Side-chain swaps in a minibinder for an RsiV family protein

The target is an RsiV family protein from Pseudomonas aeruginosa.

Target sequence: MKTKEEPVVKNISADTPLPRLIIQERKETKPNPNDPKWTVEIDIEYVQLRNLGNMGVQKLINDALVADAGADKEYEAENWHYRVGSHTIKGDLLSIVSYGTYYGHGAGGAGNVITSTNLNLKTGGRVEFKDLFKSGYAETLNKLVLAELKKNGYGEFFQGLEEDQCYFFDGNYLSLCFDEYEVAPGAAGAVTVELPLSSIRSLISLNGPLAYAI

Starting binder sequence: SARPFRIYLVKDGEPLGKMILEREDGRVRVRVRAPDGVRTLSVPADDLSPEEIARIARETIERFDLDPTEARARDRRGRRFVFNAPDLRGRNF

The predicted pose of the binder on its target:
Amino acid sequence: MKTKEEPVVKNISADTPLPRLIIQERKETKPNPNDPKWTVEIDIEYVQLRNLGNMGVQKLINDALVADAGADKEYEAENWHYRVGSHTIKGDLLSIVSYGTYYGHGAGGAGNVITSTNLNLKTGGRVEFKDLFKSGYAETLNKLVLAELKKNGYGEFFQGLEEDQCYFFDGNYLSLCFDEYEVAPGAAGAVTVELPLSSIRSLISLNGPLAYAI
Amino acid sequence: SARPFRIYLVKDGEPLGKMILEREDGRVRVRVRAPDGVRTLSVPADDLSPEEIARIARETIERFDLDPTEARARDRRGRRFVFNAPDLRGRNF
């Protein structure tokens, strides 16, 4: 049985409601206004935050979540199917991965997309990958990621992590997300690499949203 | 700031390299990551229309003597452009 997932808090007061993550959906079908043999098909899941206490920060976060999912856009010549994957809170970090299928009308095929959204629950601001870590982190993380990619035969295509790398946290793992053709042939699709938190704990910034959560 | 575009260079169905396009005042900084190293260039550009993205990719491919069969451009919201090698090189084959 699957219901909406909510964080578990061991010690809460009666006056401090728990932050909650809910899934919302925008579903729409209409003709392509410029070529009516095509139908625009939109099916977008996206996360929204409730009970954050700071209503201003909550609004910033919820607006960013809508924008990242493309739920506030008009679609005229394309189909967009977007599904929420992992969505969790770790320390002060809201971390979400989503999976999309994009089809531009008339294209030879659809594309698969992994996206992530990582937001600071205290500020509402985006948390780039580089901002999770102490300076100089890239050499160590590149080695760990390369080792994992080699286990699946993809090491020869890895070209290093970006400062704005797509990432998410789920359980005791940091996951790095790569686009189609980024680190593997097209048949492999988008690729995810998991690193145990124990392998990266020493790299975590003492001044970031994860400073006390790992 | 503007969201960076990524262009994945593909040769015969396999990854060849990656371009990251970042907007700067009236210019685009292109960082190319390929197995033989990382290279950068800066080109004049006012926007990142599909036409401008194709031009920038062509200049970069020629500048760094790369030989893709196709390129796939995306932003992080899933929009996709595919360019064949003749369009990218600006020459007849």

All structures here are computer models, and every effect on binding is predicted from them rather than measured.

1. What happens with leucine in place of Tyr8 and alanine in place of Arg80? These binder strand residues touch the target's Asp179 and Glu182, and its Tyr102 and residues 109 to 111, respectively. Result: Predicted binding is essentially unchanged, so the start remains the working design. Both positions lose their hydrogen bonds, but new contacts from binder Glu14 and Arg79 may compensate.

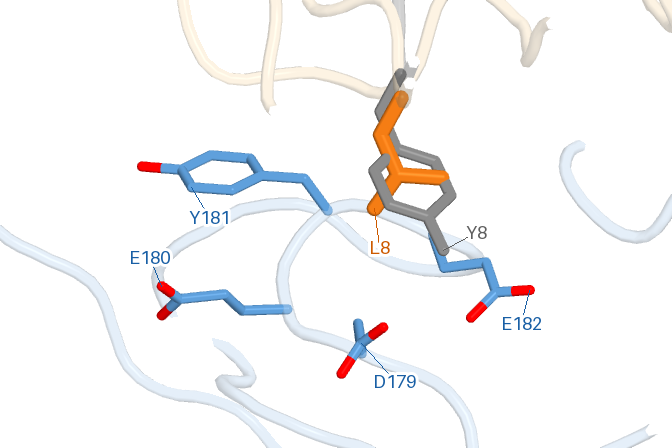
Leucine in place of Tyr8 near target Asp179 and Glu182, with the old side chain gray, the new one orange and target residues blue. Each close-up shows one of several predicted models, with close polar atoms joined by dashes; the text follows the consensus of the predictions, so the two can differ.

2. How does the binder fare with isoleucine in place of Pro15 and lysine in place of Arg77? The strand proline rests against target Phe157, Tyr181 and Ala184, and the loop arginine against Lys73. Result: The mutant is predicted to bind far worse. It cannot be placed reliably on the target, so any cause is uncertain, though proline's compact ring may suit that hydrophobic patch.

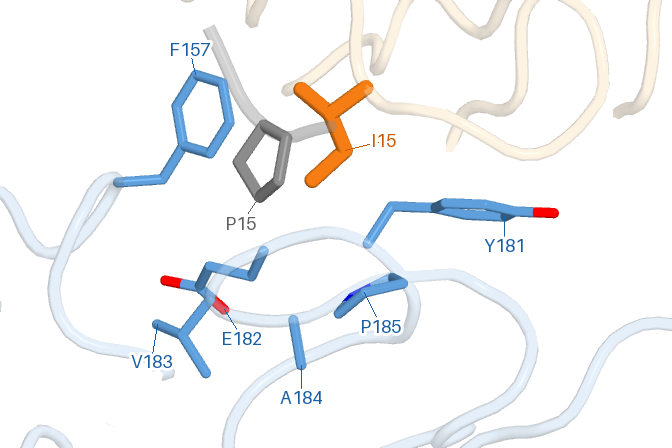
Isoleucine in place of Pro15, with target Phe157, Tyr181 and Ala184.

3. What about proline in place of Gly17 and methionine in place of Arg76? The binder's strand glycine grazes target Gln159, while its loop arginine has no lasting partner. Result: The swaps are predicted to destabilize the complex severely, and no dependable binding arrangement emerges. Proline lacks a backbone NH and may disrupt the strand, although neither swap is tested alone.

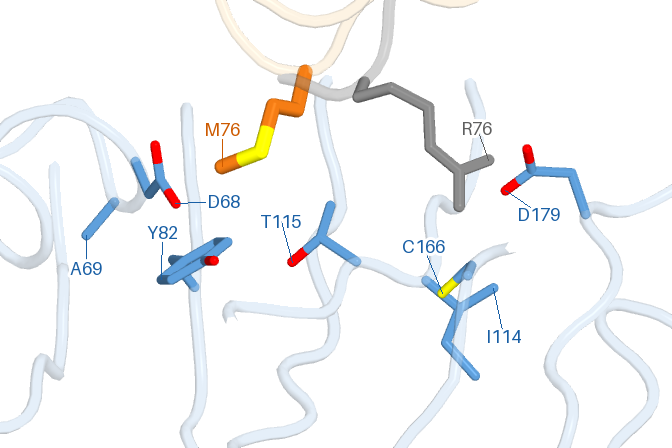
Methionine in place of Arg76, with target Asp68, Thr115 and Asp179.

4. What follows from isoleucine in place of Val10 and aspartate in place of Gly13? The binder's strand valine leans on target Tyr181, and its loop glycine skims Tyr181, Pro185 and Gly186. Result: The pair is predicted to boost binding and becomes the working design. Both new residues lie against Tyr181, and Asp13 also hydrogen-bonds to it. A fuller grip on this tyrosine may explain the gain.

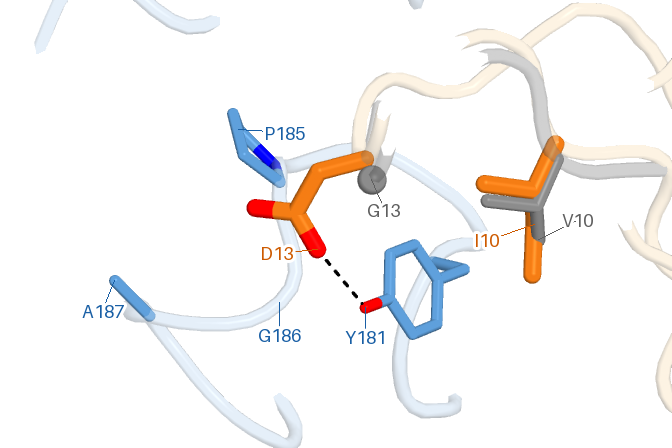
Aspartate in place of Gly13 and isoleucine in place of Val10, around target Tyr181.

5. Does anything change with leucine in place of Arg3 and glutamine in place of Glu14? The binder's loop arginine touches target Cys166, and its strand glutamate touches Phe157. Result: Predicted binding holds level, and the working design stays. The binder shifts, Leu3 has no regular partner and Gln14 meets target Pro185, suggesting that neither old contact is essential.

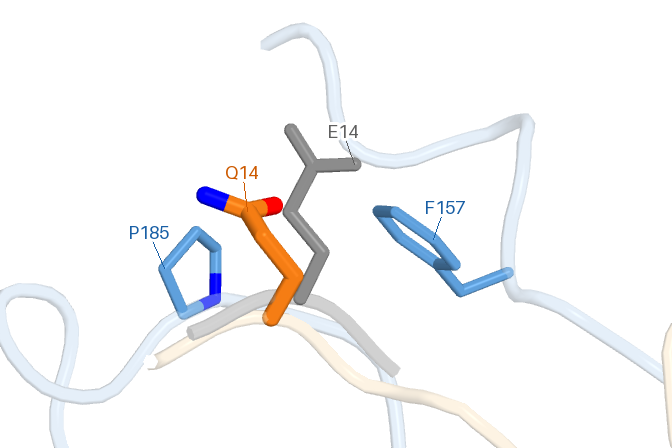
Glutamine in place of Glu14, with target Phe157 and Pro185.

6. What comes of phenylalanine in place of Pro4 and arginine in place of Asp13? In the binder's loops, the proline brushes target Asp164 and the aspartate hydrogen-bonds to Tyr181. Result: The mutant is predicted to bind about as well and is not kept. The binder moves, and Arg13 makes a backbone hydrogen bond with target Gly186. New salt bridges from binder Arg76 to target Asp179 and Glu182 may offset the lost tyrosine contact.

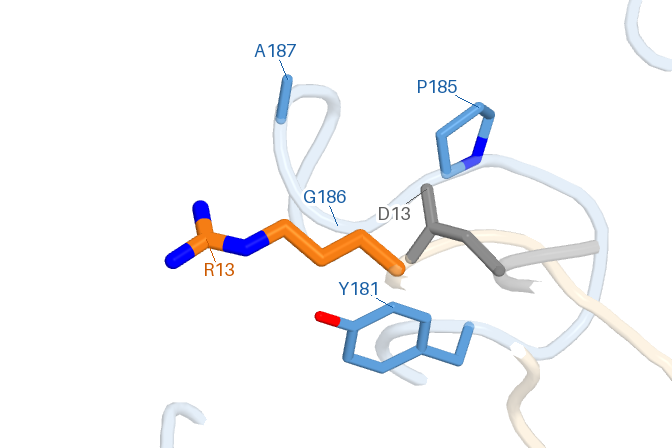
Arginine in place of Asp13, with target Tyr181 and Gly186.

7. And phenylalanine in place of Ala34, with isoleucine in place of Gly78? The binder's loop alanine lightly touches target Gln159, and its strand glycine lightly touches Tyr102 and Val113. Result: Predicted stability is much the same, leaving the working design in place. In the shifted complex, Phe34's backbone hydrogen-bonds to Gln159 and Ile78 only grazes target Lys73, so the added bulk seems to find little to fill.

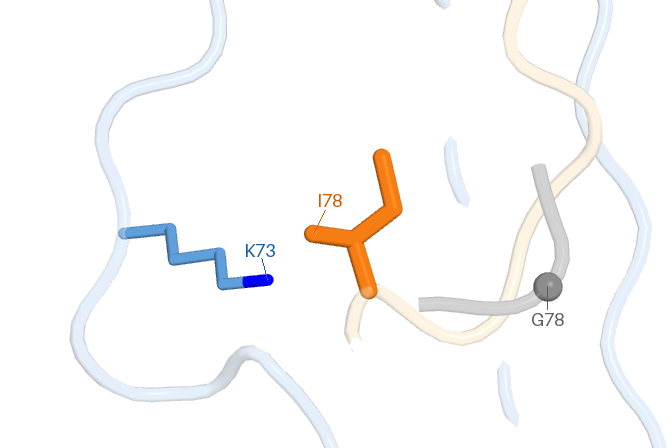
Isoleucine in place of Gly78 near target Lys73, with the old binder overlaid on the new pose.

8. What is the effect of isoleucine in place of Pro15 and tyrosine in place of Arg80? On the binder's strands, the proline meets target Phe157, Tyr181 and Ala184, while the arginine contacts Tyr102 and Ala110 and pairs with Glu180. Result: The swaps are predicted to diminish binding sharply. Tyr80 still reaches Tyr102 and Glu180, but Ile15 retains only Phe157. Both mutants with Ile15 fall steeply, making the loss of proline the likelier cause.

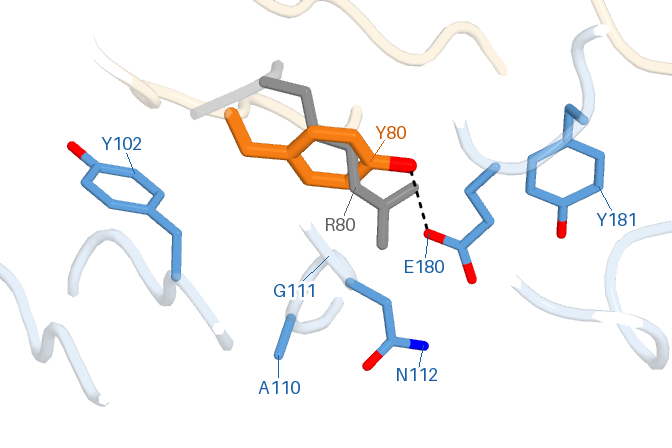
Tyrosine in place of Arg80, with target Tyr102, Gly111 and Glu180.

9. How does the binder respond to glycine in place of both Asp13 and Glu14? At this junction of loop and strand, they contact target Tyr181 and Phe157, respectively. Result: It is predicted to bind worse. Gly13 makes a backbone hydrogen bond with target Gly186, and Gly14 hardly reaches Pro185. Lost side-chain contacts and a floppier backbone could both contribute.

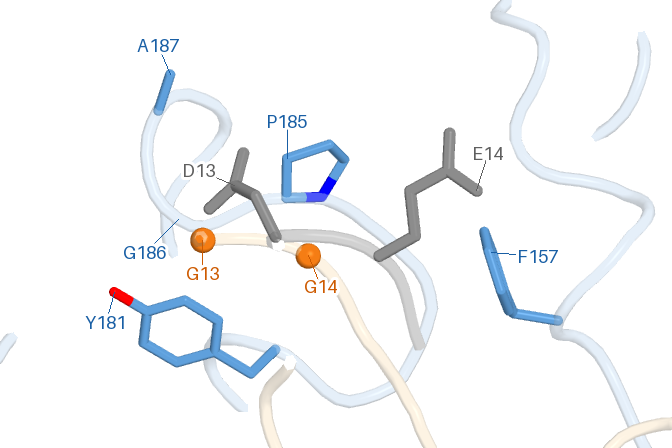
Glycine in place of Asp13 and Glu14, with target Phe157, Tyr181, Pro185 and Gly186.

10. What about leucine in place of Glu14 and tyrosine in place of Arg79? Both are on binder strands, the glutamate against target Phe157, the arginine against Tyr102 and salt-bridged to Glu78. Result: This mutant is predicted to stabilize the complex and takes over as the working design. Leu14 settles on target Pro185, a plausible hydrophobic match. Tyr79 shows no consistent contact in this model, and its share of the gain is unclear.

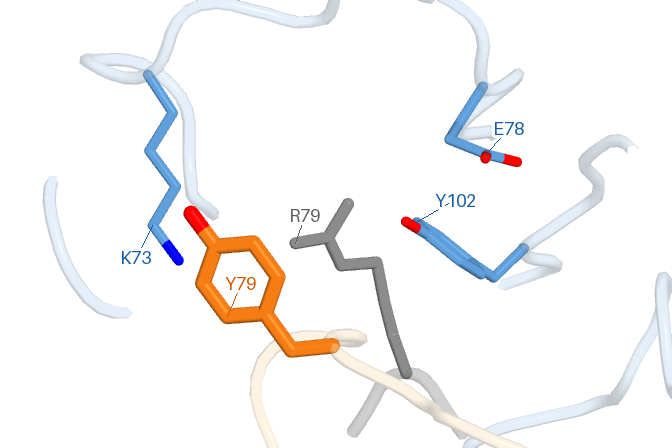
Tyrosine in place of Arg79, with target Glu78 and Tyr102.

11. What happens with aspartate in place of Pro35 and lysine in place of Arg76? These binder loop residues just brush target Gln159 and Thr115, respectively. Result: Predicted binding hardly moves, and neither swap is kept. Asp35 stays peripheral. Lys76 forms a salt bridge with target Asp68 but also nears Arg126, so attraction and repulsion may cancel.

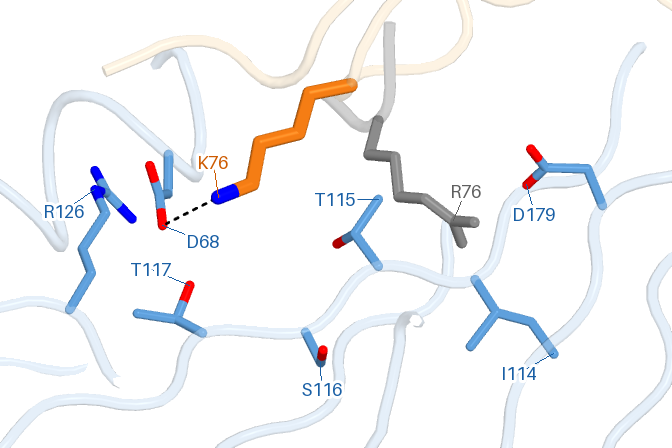
Lysine in place of Arg76, with target Asp68, Thr115 and Arg126.

12. How does lysine in place of Arg76 fare alongside asparagine in place of Arg80? The binder's loop arginine grazes target Thr115, and its strand arginine lies on Tyr102, Gly111 and Val113. Result: The mutant is predicted to bind comparably, so the working design stands. Asn80 hydrogen-bonds to Tyr102, while Lys76 has no stable partner this time. Neither arginine appears essential.

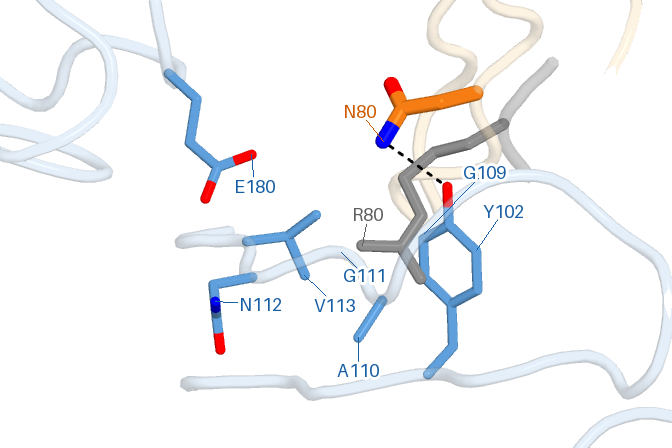
Asparagine in place of Arg80, with target Tyr102, Gly111 and Val113.

13. What follows from glutamate in place of Tyr79 and alanine in place of Val82? Neither binder strand residue touches the target consistently here. Result: The swaps are predicted to leave stability about level and are set aside. Glu79 engages target Tyr102, perhaps balancing contacts lost between binder Arg72 and Arg74 and target Glu180 and Asp179.

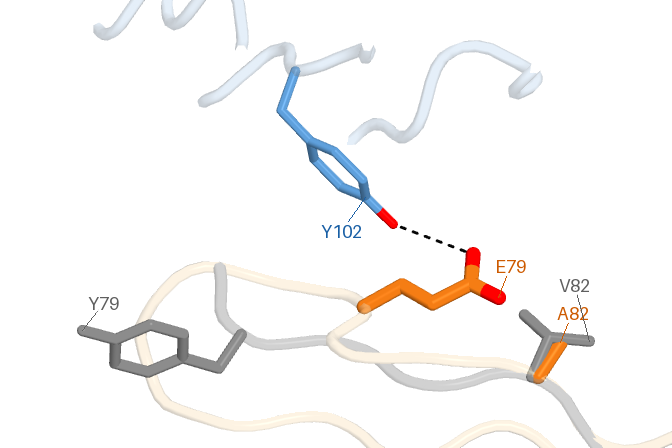
Glutamate in place of Tyr79 and alanine in place of Val82, with target Tyr102 and the old binder overlaid on the new pose.

14. What about leucine in place of Arg33 and lysine in place of Arg77? The binder's strand arginine bonds to target Gln159 and Glu162, and its loop arginine lies by Asp68 and Lys73. Result: Predicted binding is similar, and the working design is unchanged. Leu33 rests on Gln159, and Lys77 has no firm contact. Binder Arg3 and Arg6 now pair with Glu162, apparently standing in for Arg33.

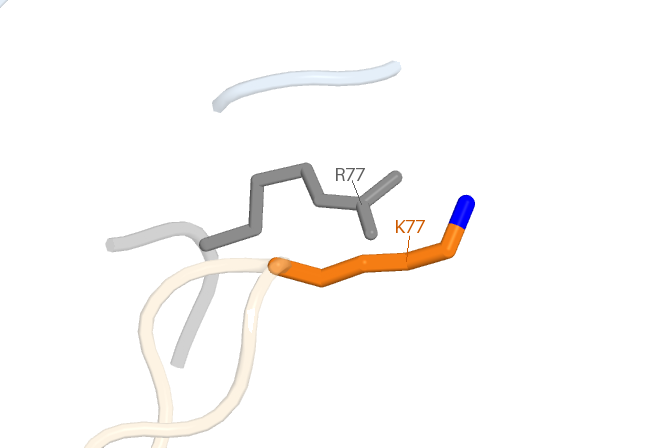
Lysine in place of Arg77, with the old binder overlaid on the new pose and no target residue near enough to draw.

15. What comes of glutamate in place of Tyr8 and isoleucine in place of Arg72? On the binder's strands, the tyrosine hydrogen-bonds to target Asp179 and Glu182, while the arginine pairs with Glu180 and touches Tyr181. Result: The mutant is predicted to bind much worse. Ile72 keeps Tyr181 but loses the salt bridge, and Glu8 faces two acids. Since leucine at position 8 was tolerated, charge repulsion is a likely contributor.

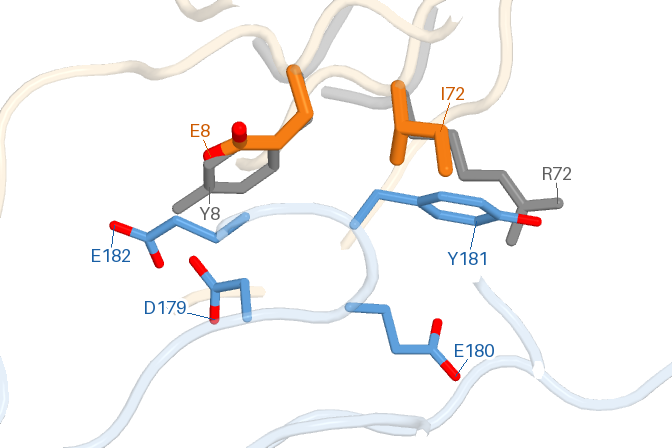
Glutamate in place of Tyr8 and isoleucine in place of Arg72, beside target Asp179, Glu180, Tyr181 and Glu182.

16. How does the binder do with asparagine in place of Ala34 and phenylalanine in place of Arg80? The loop alanine skims target Gln159, and the strand arginine rests on Tyr102, Gly111 and Val113. Result: The swaps are predicted to boost binding, giving a new working design. Asn34 still only skims Gln159, and Phe80 has no persistent partner, so the contacts do not explain the gain.

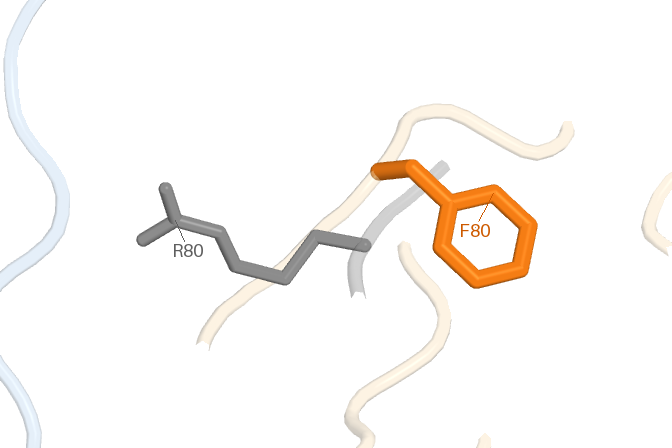
Phenylalanine in place of Arg80, with the old binder overlaid on the new pose and no target residue near enough to draw.

17. What is the effect of arginine in place of both Asp13 and Tyr79? The binder's loop aspartate hydrogen-bonds to target Tyr181, and its strand tyrosine now bonds to the backbone of Glu180. Result: The pair is predicted to destabilize the complex. Both bonds vanish, with Arg13 only brushing the target and Arg79 unpartnered. Arg13 was tolerated in mutant 6, so position 79 or the combined loss may be responsible.

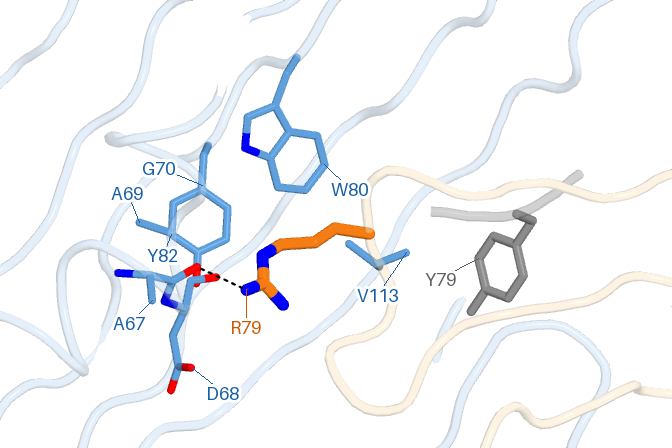
Arginine in place of Tyr79, with target Asp68, Trp80 and Val113 and the old binder overlaid on the new pose.

18. And lysine in place of both Asp13 and Tyr79, the binder residues that bond to target Tyr181 and Glu180? Result: These swaps are predicted to diminish binding. Lys13 makes only glancing contact, while Lys79 pairs with target Glu78 and touches Tyr102, which seemingly fails to replace the lost hydrogen bonds.

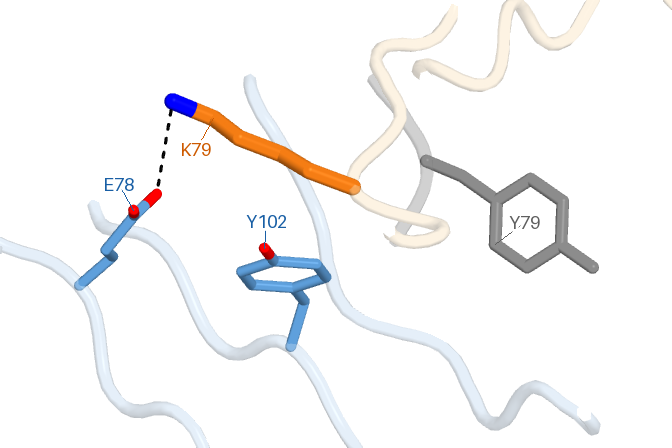
Lysine in place of Tyr79, with target Glu78 and Tyr102 and the old binder overlaid on the new pose.

The best design overall is mutant 16, which carries Ile10, Asp13, Leu14, Asn34, Tyr79 and Phe80. It is predicted to bind far better than the start, with a confidently modelled interface.

Final binder sequence: SARPFRIYLIKDDLPLGKMILEREDGRVRVRVRNPDGVRTLSVPADDLSPEEIARIARETIERFDLDPTEARARDRRGYFFVFNAPDLRGRNF

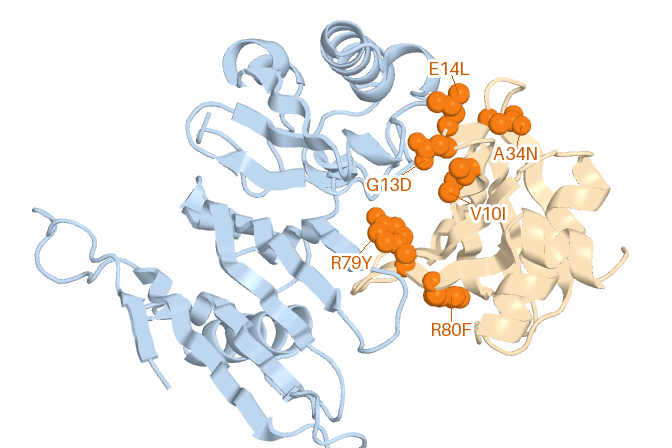
The final complex, with the target pale blue, the binder pale orange and the side chains that differ from the start as orange spheres.

What does this target want from a binder? The predictions favor close packing around target Tyr181 and nearby Phe157, Ala184 and Pro185. On the binder, that means compact Pro15, hydrophobic Ile10 and Leu14, and a hydrogen-bonding Asp13. They also favor hydrogen-bond donors and positive charges opposite the target's acids: binder Tyr8 at Asp179 and Glu182, Tyr79 at the Glu180 backbone, Arg74 at Asp179, Arg6 at Asp164, and Lys18, Arg31 and Arg33 around Glu162. Binder positions 34 and 80 accept varied side chains.

The predictions argue against isoleucine at binder position 15, an acid at 8, glycines at both 13 and 14, basic residues at both 13 and 79, and probably proline at 17. Because every swap came with a partner, these single-position preferences remain inferences.